Designing a nanobody against a Rhodobacterales glutathione S-transferase family protein

The target is a glutathione S-transferase family protein from Rhodobacterales. The site is mostly helical, with adjoining loops, and mixes charged side chains with aromatic ones.

Target sequence: MAYHLYWLSGVPSVWRVMLALNLKKIRYTETRFDPGSAEMSDPSFLQINPRGQVPVLMTPDGPIRESLAILAYLDRVKSEPPLFGRSATEAGVIWQWIMDYENHLRGAMVTLATIAFTGEQKTRAADLAGAMQVGVREFATILHRLRLMPWLGGNKISAADIVLYPGIQWMRRSLDHLEPSELHDMMHNPALKNWEQKIERLPKFERTVPPGWSTDAPMNIVGLA

Starting nanobody: QLQLQESGPGLVKPSETLSLTCTVSGGSIKSLYYVWGWIRQPPGKGLEWIGDIRLGEYPKYNPSLENRVTISVDTSKNQFSLKLSSVTAADTAVYYCARFESLGRGKLRLDVRGQGTLVTVSS

Predicted structure:
């Protein structure tokens, strides 16, 4: 029975799904759209996702949209390794990290990436400063956690790690194009680097890396939100 | 401890291709954080950046060399390589493989360097 992933290169929510499929060793076929492709507006795709967005995972039971919904589905289909823990406490902590990112850090990541890759550092200086402040505050908490635990969710890899890792890579890439800052320095902390290396050493991790990640051309930032 | 070890011929004839391999031990080349590359030091001169590569990125090359240089990665062997075609005596240098960190704004910091290997271009 085959799963099929509709995706777009570089989109953090797509990367989450690819990491989850890879971690659970679930085979899938795929359709990659080009950025700005008319295919995503095609009526046949809008029947699959009415917002015309990716990721969408086609399953034996029909399409599922939204990366977190897809992760929850995959965790029920194949329980090992568990993405959302085995206990109420584990599930609560994992979801807390996910929602902290979604509600309190993702907006700053999108702002940083947009400014960095459109060259708006001067015209949006106040927005940049605000995103930097949010980044510093949120990363202080993340770094503290990673000094105490091997993974964000606890002693084992979980959805918390899978959800945050792509956004953190976008933050690093964005900071490479901006002036050095306190946030830039925090992103060099050994605890963060060690955590990333553990994810990057997962079998076939390189398969999940966005193909367009390496270009000097502006990345498609539409899917970051 | 991460170690980088250069290997390849120490003598190359003019017009031929210089070929070097860097073997990474004590760490993994599979990284979106670290950048892997080649630098050289011609006799009596300073260090010259040749090029670098990061997982998921196309190689970046020194513009003065870019039409002759190829850098590639073999993740299965934990190695990366340098090929420099159409060599001349001016390409005689100590060649180092290296790991870099990003400092932002496209700037890299040399983090770890191999011991270096002398390559002489001579007939």
């Amino acid at each position: 029975m085959a799963y099929h992933l509709y995706w777009l290169s570089g989109v953090p929510s797509v990367w989450r799904v690819m990491l989850a499929l890879n971690l659970k060793k679930i085979r899938y076929t795929e359709t990659r759209f080009d950025p700005g492709s008319a295919e995503m507006s095609d009526p046949s795709f809008l029947q699959i996702n009415p917002r015309g967005q990716v990721p969408v995972l086609m399953t034996p039971d029909g399409p599922i949209r939204e990366s977190l919904a897809i992760l929850a589905y995959l965790d029920r289909v194949k329980s090992e390794p568990p993405l959302f823990g085995r206990s109420a406490t584990e599930a609560g902590v994992i979801w807390q990290w996910i929602m902290d990112y979604e509600n309190h850090l993702r907006g700053a990541m999108v702002t940083l990436a947009t400014i960095a890759f459109t060259g708006e550092q001067k015209t949006r200086a106040a927005d940049l400063a605000g995103a930097m402040q949010v980044g510093v505050r949120e990363f202080a908490t993340i770094l503290h956690r990673l000094r105490l635990m091997p993974w964000l969710g606890g002693n084992k890899i979980s959805a918390a790690d899978i959800v945050l890792y792509p956004g953190i890579q976008w933050m690093r890439r964005s900071l490479d194009h901006l002036e050095p800052s306190e946030l830039h320095d925090m992103m060099h902390n050994p605890a963060l680097k060690n955590w990333e290396q553990k994810i990057e050493r997962l079998p076939k991790f390189e398969r999940t890396v966005p193909p367009g990640w390496s270009t000097d051309a502006p990345m498609n930032i539409v899917g970051l939100a | 401890q991460l170690q980088l070890q250069e290997s390849g011929p120490g003598l190359v004839k003019p017009s031929e291709t210089l070929s070097l391999t860097c073997t990474v031990s004590g760490g993994s080349i599979k990284s979106l954080y670290y950048v892997w590359g080649w630098i050289r030091q011609p006799p009596g001169k300073g260090l010259e950046w040749i090029g670098d590569i990061r997982l998921g990125e196309y190689p970046k090359y020194n513009p003065s060399l870019e039409n002759r240089v190829t850098i590639s990665v073999d993740t299965s062997k934990n190695q990366f390589s340098l090929k420099l075609s159409s060599v001349t005596a001016a390409d005689t240098a100590v060649y180092y493989c290296a790991r870099f960190e990003s400092l932002g704004r496209g700037k890299l910091r040399l983090d770890v360097r191999g011991q270096g290997t002398l390559v002489t271009v001579s007939s």

Every structure and every verdict on binding here comes from prediction rather than measurement. Residues are numbered sequentially along each chain, not by an antibody scheme.

At the start, the binder's CDR1 loop sets L32 against target W15, F205 and V209. In CDR2, R54 and E57 form salt bridges with target D176 and R173 respectively, while CDR3 reaches target D176, E179, H188 and K193. Each mutant is built on the best design so far, called the current lead, and compared with it.

1. If the binder carried S28G, S31D and Y33L in CDR1 and L103E in CDR3, would its predicted binding get stronger? No, it would weaken greatly. Binder Y33 lies against target R172, H188 and K193 and hydrogen-bonds to H188, whereas the other swapped residues only graze the target. Losing that ring and its hydroxyl is a plausible cause, but the mutant has no reliable pose and the swaps cannot be separated.

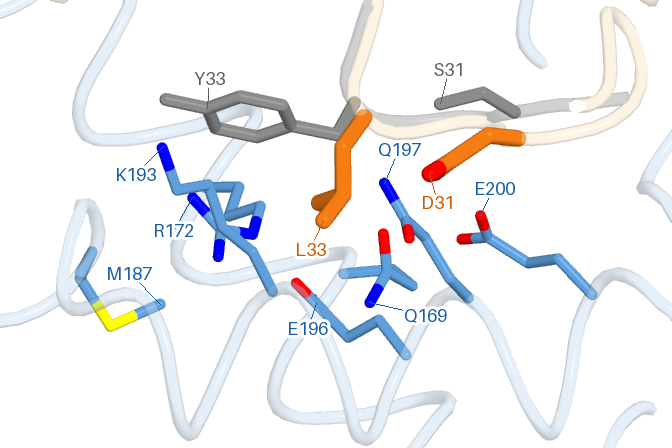
Y33L and S31D near target R172, K193 and E200, with old side chains gray, new ones orange and target residues blue. These views use one predicted model apiece and draw its polar contacts as dashes; the text follows the consensus of the predictions, so the two can differ.

2. Do G56R and E57D in CDR2 compromise predicted binding relative to the current lead? No, they are a large improvement. G56 offers only a backbone hydrogen bond to target S214, while R56 bonds to the backbones of target E206 and G212 and rests on V209. The shorter D57 gives up the salt bridge to target R173 but hydrogen-bonds to S214 and T215, and binder Y58 settles against target G212 and T215. This closer fit seems to outweigh the losses, which include binder E101's salt bridge to target K193. Both swaps are carried forward.

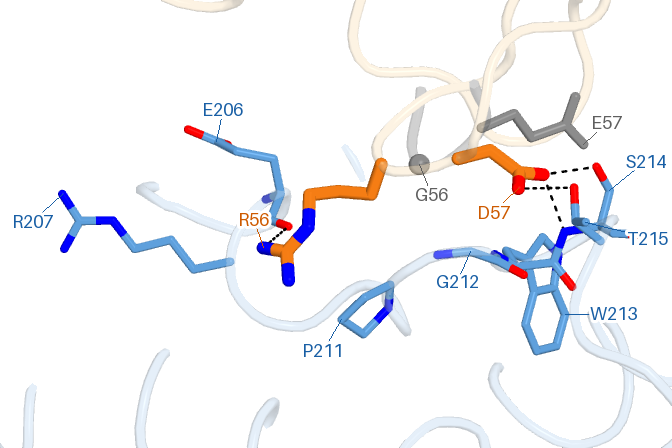
G56R and E57D with target E206, G212, S214 and T215.

3. Might I29V and Y33S in CDR1, D57R in CDR2 and R105K in CDR3 make this a weaker binder? Not weaker; it is predicted to be stronger, in fact. R57 trades the hydrogen bonds to target S214 and T215 for a salt bridge with D176 and contact with W213, despite the like charge of target R173 nearby. S33 still touches target R172 and K193 but lets go of H188. K105 keeps the backbone bonds to target D176 and L178 and adds contact with H177, though the E179 salt bridge goes. Binder position 29 makes no lasting contact either way. All four swaps are kept, and none can take the credit alone.

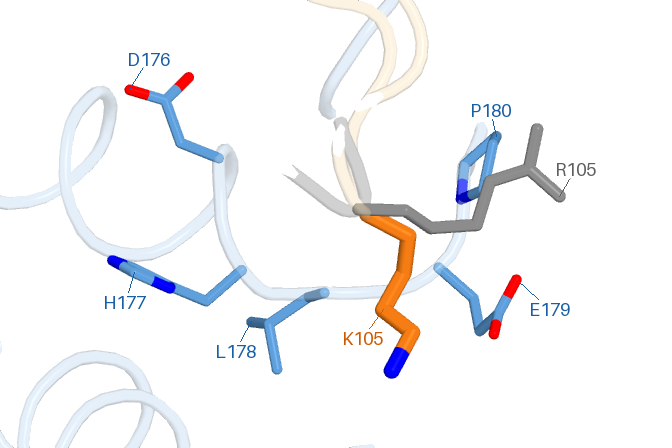
R105K beside target D176, H177, L178 and E179.

4. Do S33R, R57G, L103I and K105R, spread over all three CDRs, give better affinity than the current lead has? No, predicted affinity is far poorer. R33 gains salt bridges to target E196 and E200 but sits close to the positive R172. G57 has no side chain to reach target D176 or W213. R105 recovers the salt bridge to target E179 while losing the backbone bond to D176, and I103 stays peripheral. The pose shifts, and binder L32 loses its backbone bond to target E200. The new charge pairs apparently cannot pay for what is disturbed.

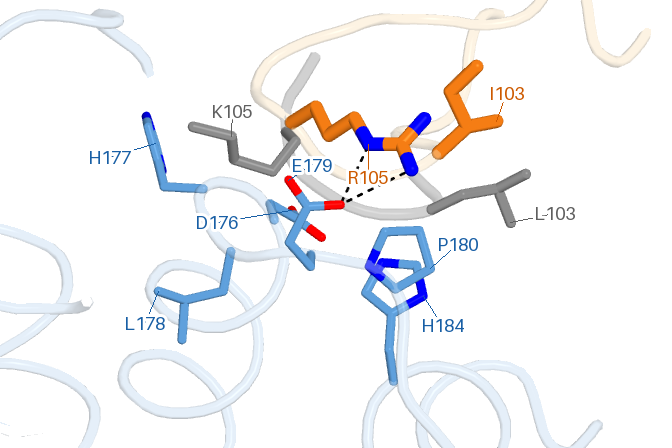
K105R and L103I with target L178, E179, P180 and H184.

5. If the binder carried L32G in CDR1 and Y58F in CDR2, would it be expected to bind more strongly? No, much more weakly. L32 nestles against target W15, Q169 and V209, and Y58 leans on target S214. Glycine removes a whole hydrophobic side chain and loosens the loop, while phenylalanine removes only a hydroxyl. That makes L32G the likelier cause, although the mutant cannot be placed well enough to check.

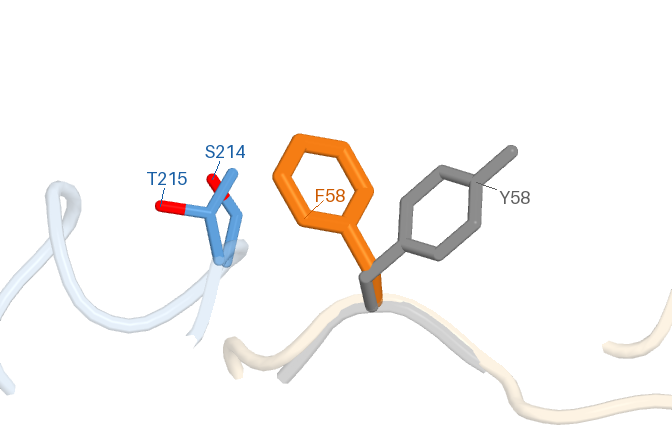
Y58F beside target S214 and T215.

6. Do G104S and K105Y in CDR3 compromise modelled binding? Yes, severely. In the current lead, G104 skims the target around L175 and P180, and the backbone of K105 bonds to target D176 and L178. The mutant has no trustworthy pose. Serine may restrict a turn that needs glycine's flexibility, or tyrosine may fit poorly where the slender lysine and arginine both serve.

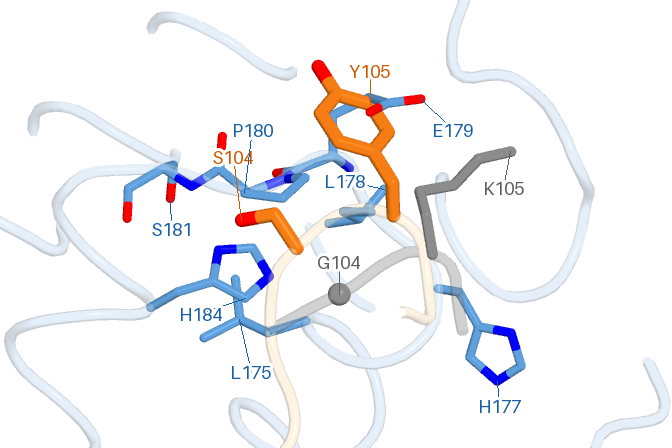
K105Y and G104S near target H177, L178, E179 and P180.

7. Could you tell me whether R57N in CDR2 and R109Q in CDR3 make this a weaker binder? Yes, it is predicted to be far weaker. N57 still touches target W213 but, being neutral, cannot keep the salt bridge to D176. Q109 loses a glancing contact with target H188. Binder K105 gains a salt bridge to target E179, yet binder L32 and S33 slip off target Q169 and K193. The lost charge at position 57 may well matter most.

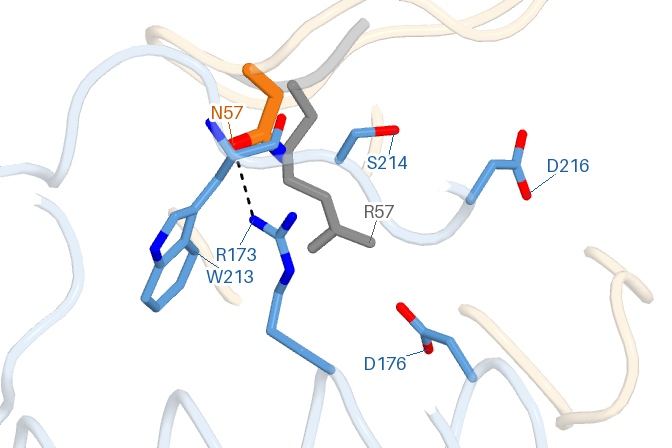
R57N among target R173, D176 and W213.

8. Do K30V in CDR1 and R57K in CDR2 give better affinity than the current lead has? No, computed affinity is about equal. V30 exchanges a salt bridge with target E206 for hydrophobic contact with F205. K57 leaves target D176 and W213 and pairs with D216 instead. Each position finds a substitute partner, which may explain the tie, and the current lead stays.

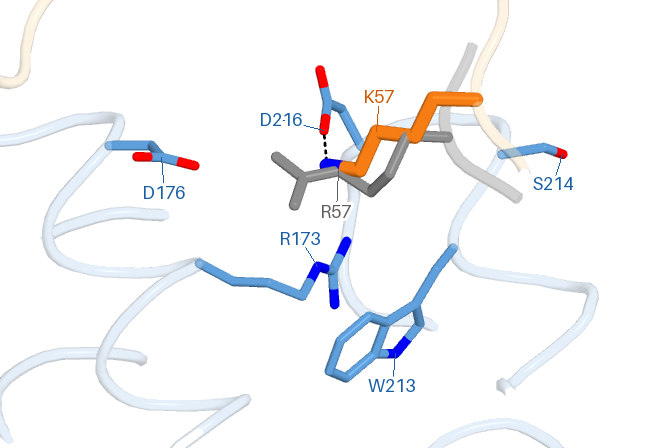
R57K with target R173, D176 and D216.

9. If the binder carried S31F in CDR1 and L103T in CDR3, would its predicted binding get stronger? No, it would weaken instead. S31 only brushes target E200, while F31 lies against target Q197 and R201. Position 103 remains at the fringe. However, binder L32 loses target Q169, and binder S33 and Y34 lose target K193, so the new ring may win its contacts at its neighbours' expense.

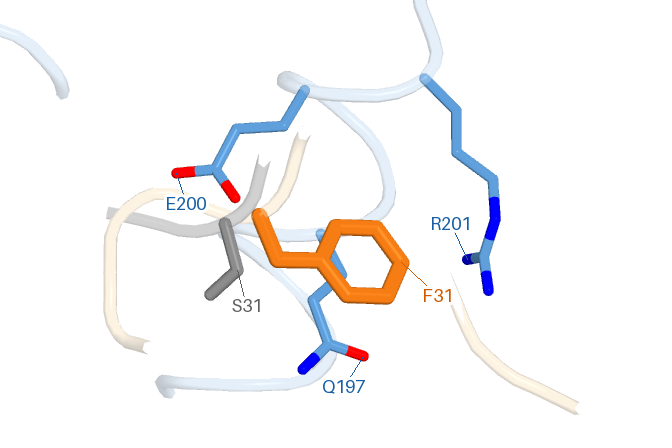
S31F beside target Q197, E200 and R201.

10. Do E101R and G106N in CDR3 compromise predicted binding relative to the current lead? Yes, by a wide margin. In that design E101 touches target H188 and forms a salt bridge with K193, while G106 lies just within reach of target D176. Arginine would face a like charge, and asparagine could strain the loop. Both explanations are inferences, since the mutant's placement is uncertain.

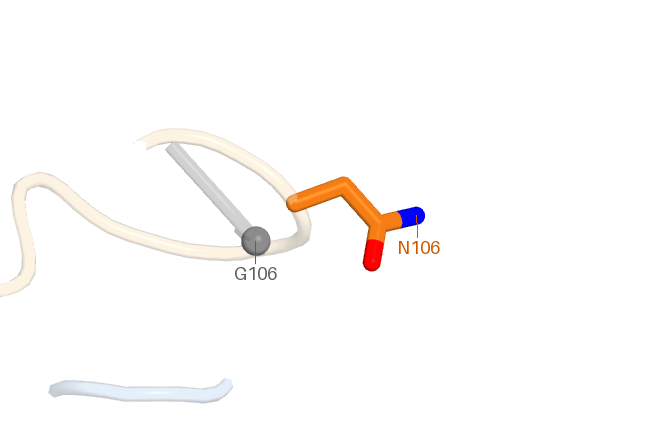
G106N, with no target residue close enough to be drawn.

11. I wonder, do L55F in CDR2 and R109H in CDR3 make this a weaker binder? Yes, a weaker one as modelled. F55 rests on target E206 just as leucine does, so the larger ring finds no new partner, and H109 loses a faint touch on target H188. Binder L32 leaves target Q169, but binder R57 and Y58 gain target D216 and T215. These contacts do not clearly explain the decline.

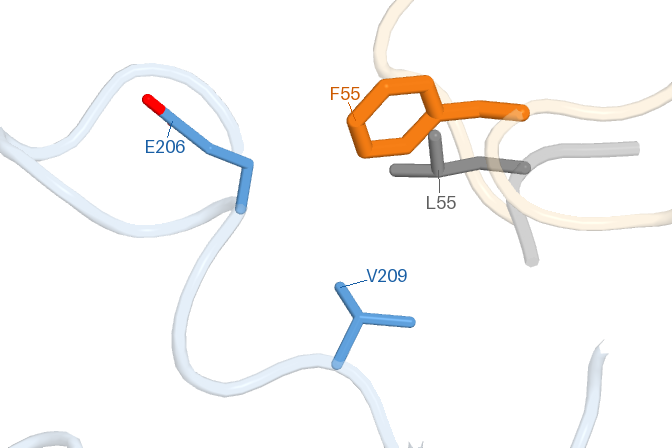
L55F next to target E206 and V209.

12. Do S33N in CDR1 and S102R in CDR3 give this binder better affinity? No, its expected affinity is much poorer. S33 sits against target R172 and K193, and S102 hydrogen-bonds to target D176 and, through its backbone, to H188. No dependable pose emerges for the mutant. A long arginine may not fit where the small serine does, though S33N could also contribute.

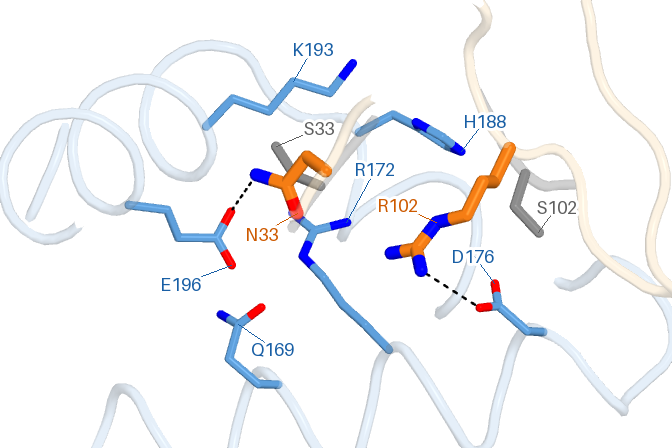
S33N and S102R with target R172, D176, H188 and K193.

13. If the binder carried R54S and Y58N in CDR2, would its predicted binding get stronger? Yes, it would. S54 surrenders the salt bridge to target D176. N58 replaces tyrosine's contact on target S214 with hydrogen bonds to the backbones of W213 and T215. The pose shifts: binder R56 moves from target V209 to R172 and R173, binder R57 no longer crowds target R173, and binder Y34 hydrogen-bonds to target K193. The smaller side chains may let the loop settle more favorably. Both swaps are carried forward.

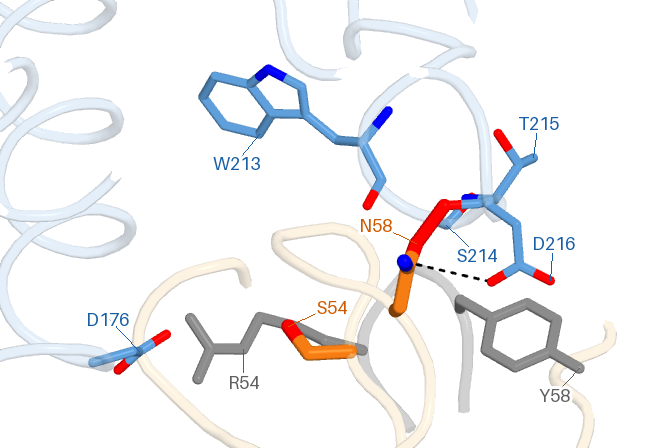
Y58N and R54S with target D176, W213, S214 and T215.

14. Do S33Y in CDR1 and E101H in CDR3 compromise computed binding? Yes, heavily, and the mutant cannot be placed reliably. S33 touches target R172 and K193, and E101 pairs with that same lysine, which a mostly neutral histidine is unlikely to do. Tyrosine is accommodated at position 33 in earlier leads, so the lost acid is a reasonable suspect, though the ring may suit the shifted pose less well.

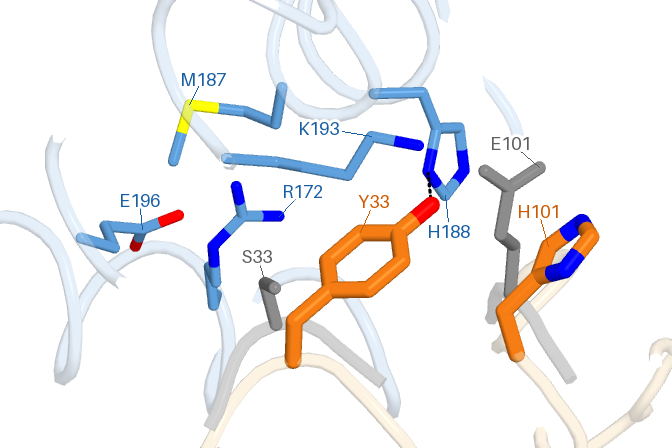
S33Y and E101H near target R172, H188 and K193.

15. Might L32V in CDR1 and L103P in CDR3 make this a weaker binder? Yes, it is predicted to be much weaker. L32 reaches target W15 and Q169, whereas L103 only skirts target P180, H184 and H188. The shorter valine may fail to span the gap, and proline may distort CDR3. Without a credible pose, the cause stays open.

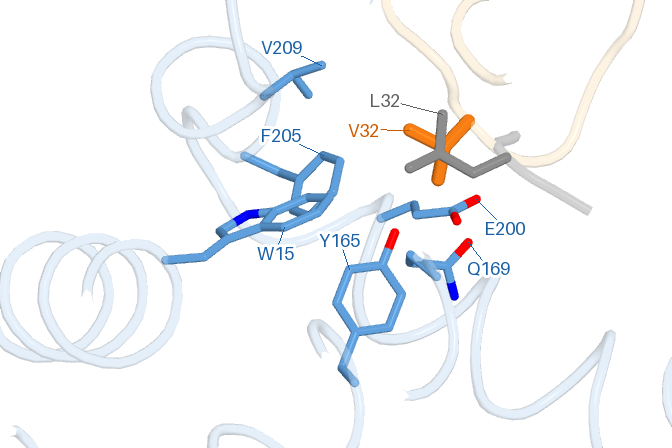
L32V with target W15, Y165, Q169 and E200.

16. Do S31K, L32I and S33G in CDR1, with P59A in CDR2, give better affinity than the current lead has? No, modelled affinity is far poorer. S31 and P59 scarcely meet the target, but L32 holds target W15 and Q169, and S33 holds target R172 and K193. The mutant's own contacts are uncertain. Isoleucine branches closer to the backbone and glycine adds flexibility, so together they may unseat CDR1.

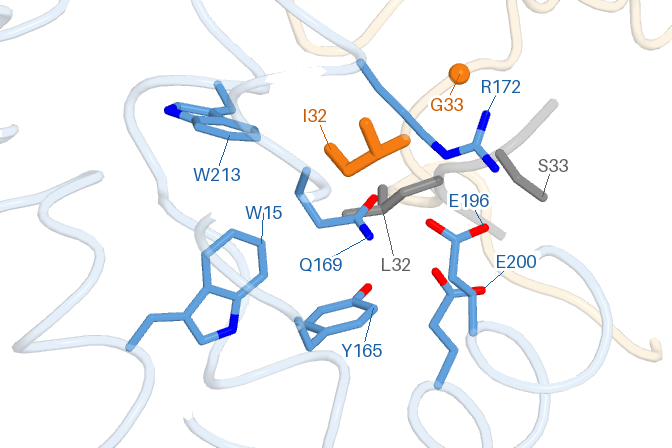
L32I and S33G near target W15, Q169, R172 and E200.

17. If the binder carried L32Y in CDR1 and E101S in CDR3, would its predicted binding get stronger? No, it would weaken sharply. Y32 touches target E200, F205, V209 and W213 but loses leucine's contacts with W15 and Q169 and its backbone bond to E200. S101 keeps only a hydrogen bond to target K193 in place of the salt bridge, and the positive binder R109 now lies near that lysine. Either swap could account for the drop.

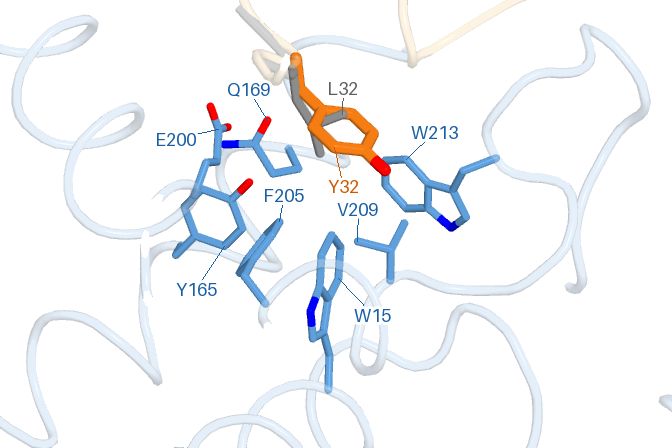
L32Y among target W15, Q169, F205, V209 and W213.

The best design overall is mutant 13, which is predicted to bind far better than the start. It carries I29V, Y33S, R54S, G56R, E57R (by way of aspartate), Y58N and R105K.

Final sequence: QLQLQESGPGLVKPSETLSLTCTVSGGSVKSLSYVWGWIRQPPGKGLEWIGDISLRRNPKYNPSLENRVTISVDTSKNQFSLKLSSVTAADTAVYYCARFESLGKGKLRLDVRGQGTLVTVSS

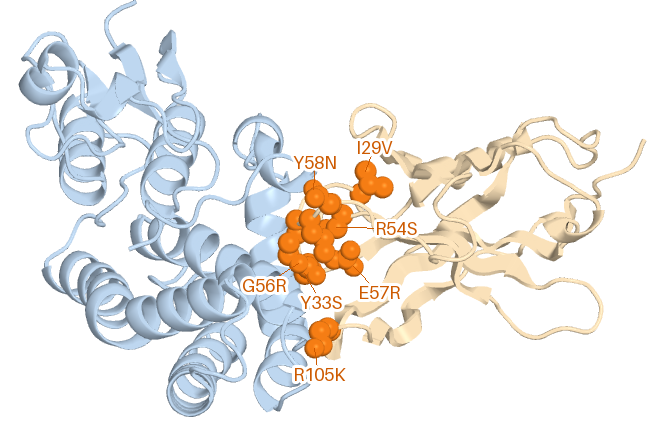
The whole final complex, with the target pale blue, the binder pale orange and side chains that differ from the start as orange spheres.

What does this target want from a binder? In CDR2, the predictions favor long, positive side chains at 56 and 57, where both arginines end up paired with target D176. Lysine also appears workable at 57. Smaller polar residues are favored as a pair at 54 and 58, with N58 bonding to the backbone of target W213 and T215.

In CDR1, they favor leucine at 32 against target W15 and Q169, serine at 33 beside target R172, and tyrosine at 34 on target K193. In CDR3, they favor an acid at 101 for target K193, serine at 102 for target D176, and a lysine or arginine at 105 whose backbone meets target D176 and L178.

The predictions go against mutants that replace binder L32, E101 or S102, make position 57 neutral, put phenylalanine at 31 or 55, or give up the glycines at 104 and 106. Those altering binder L103 or R109 also fare worse, despite the faint contacts there. Because every swap comes with others, these preferences remain inferences from combinations.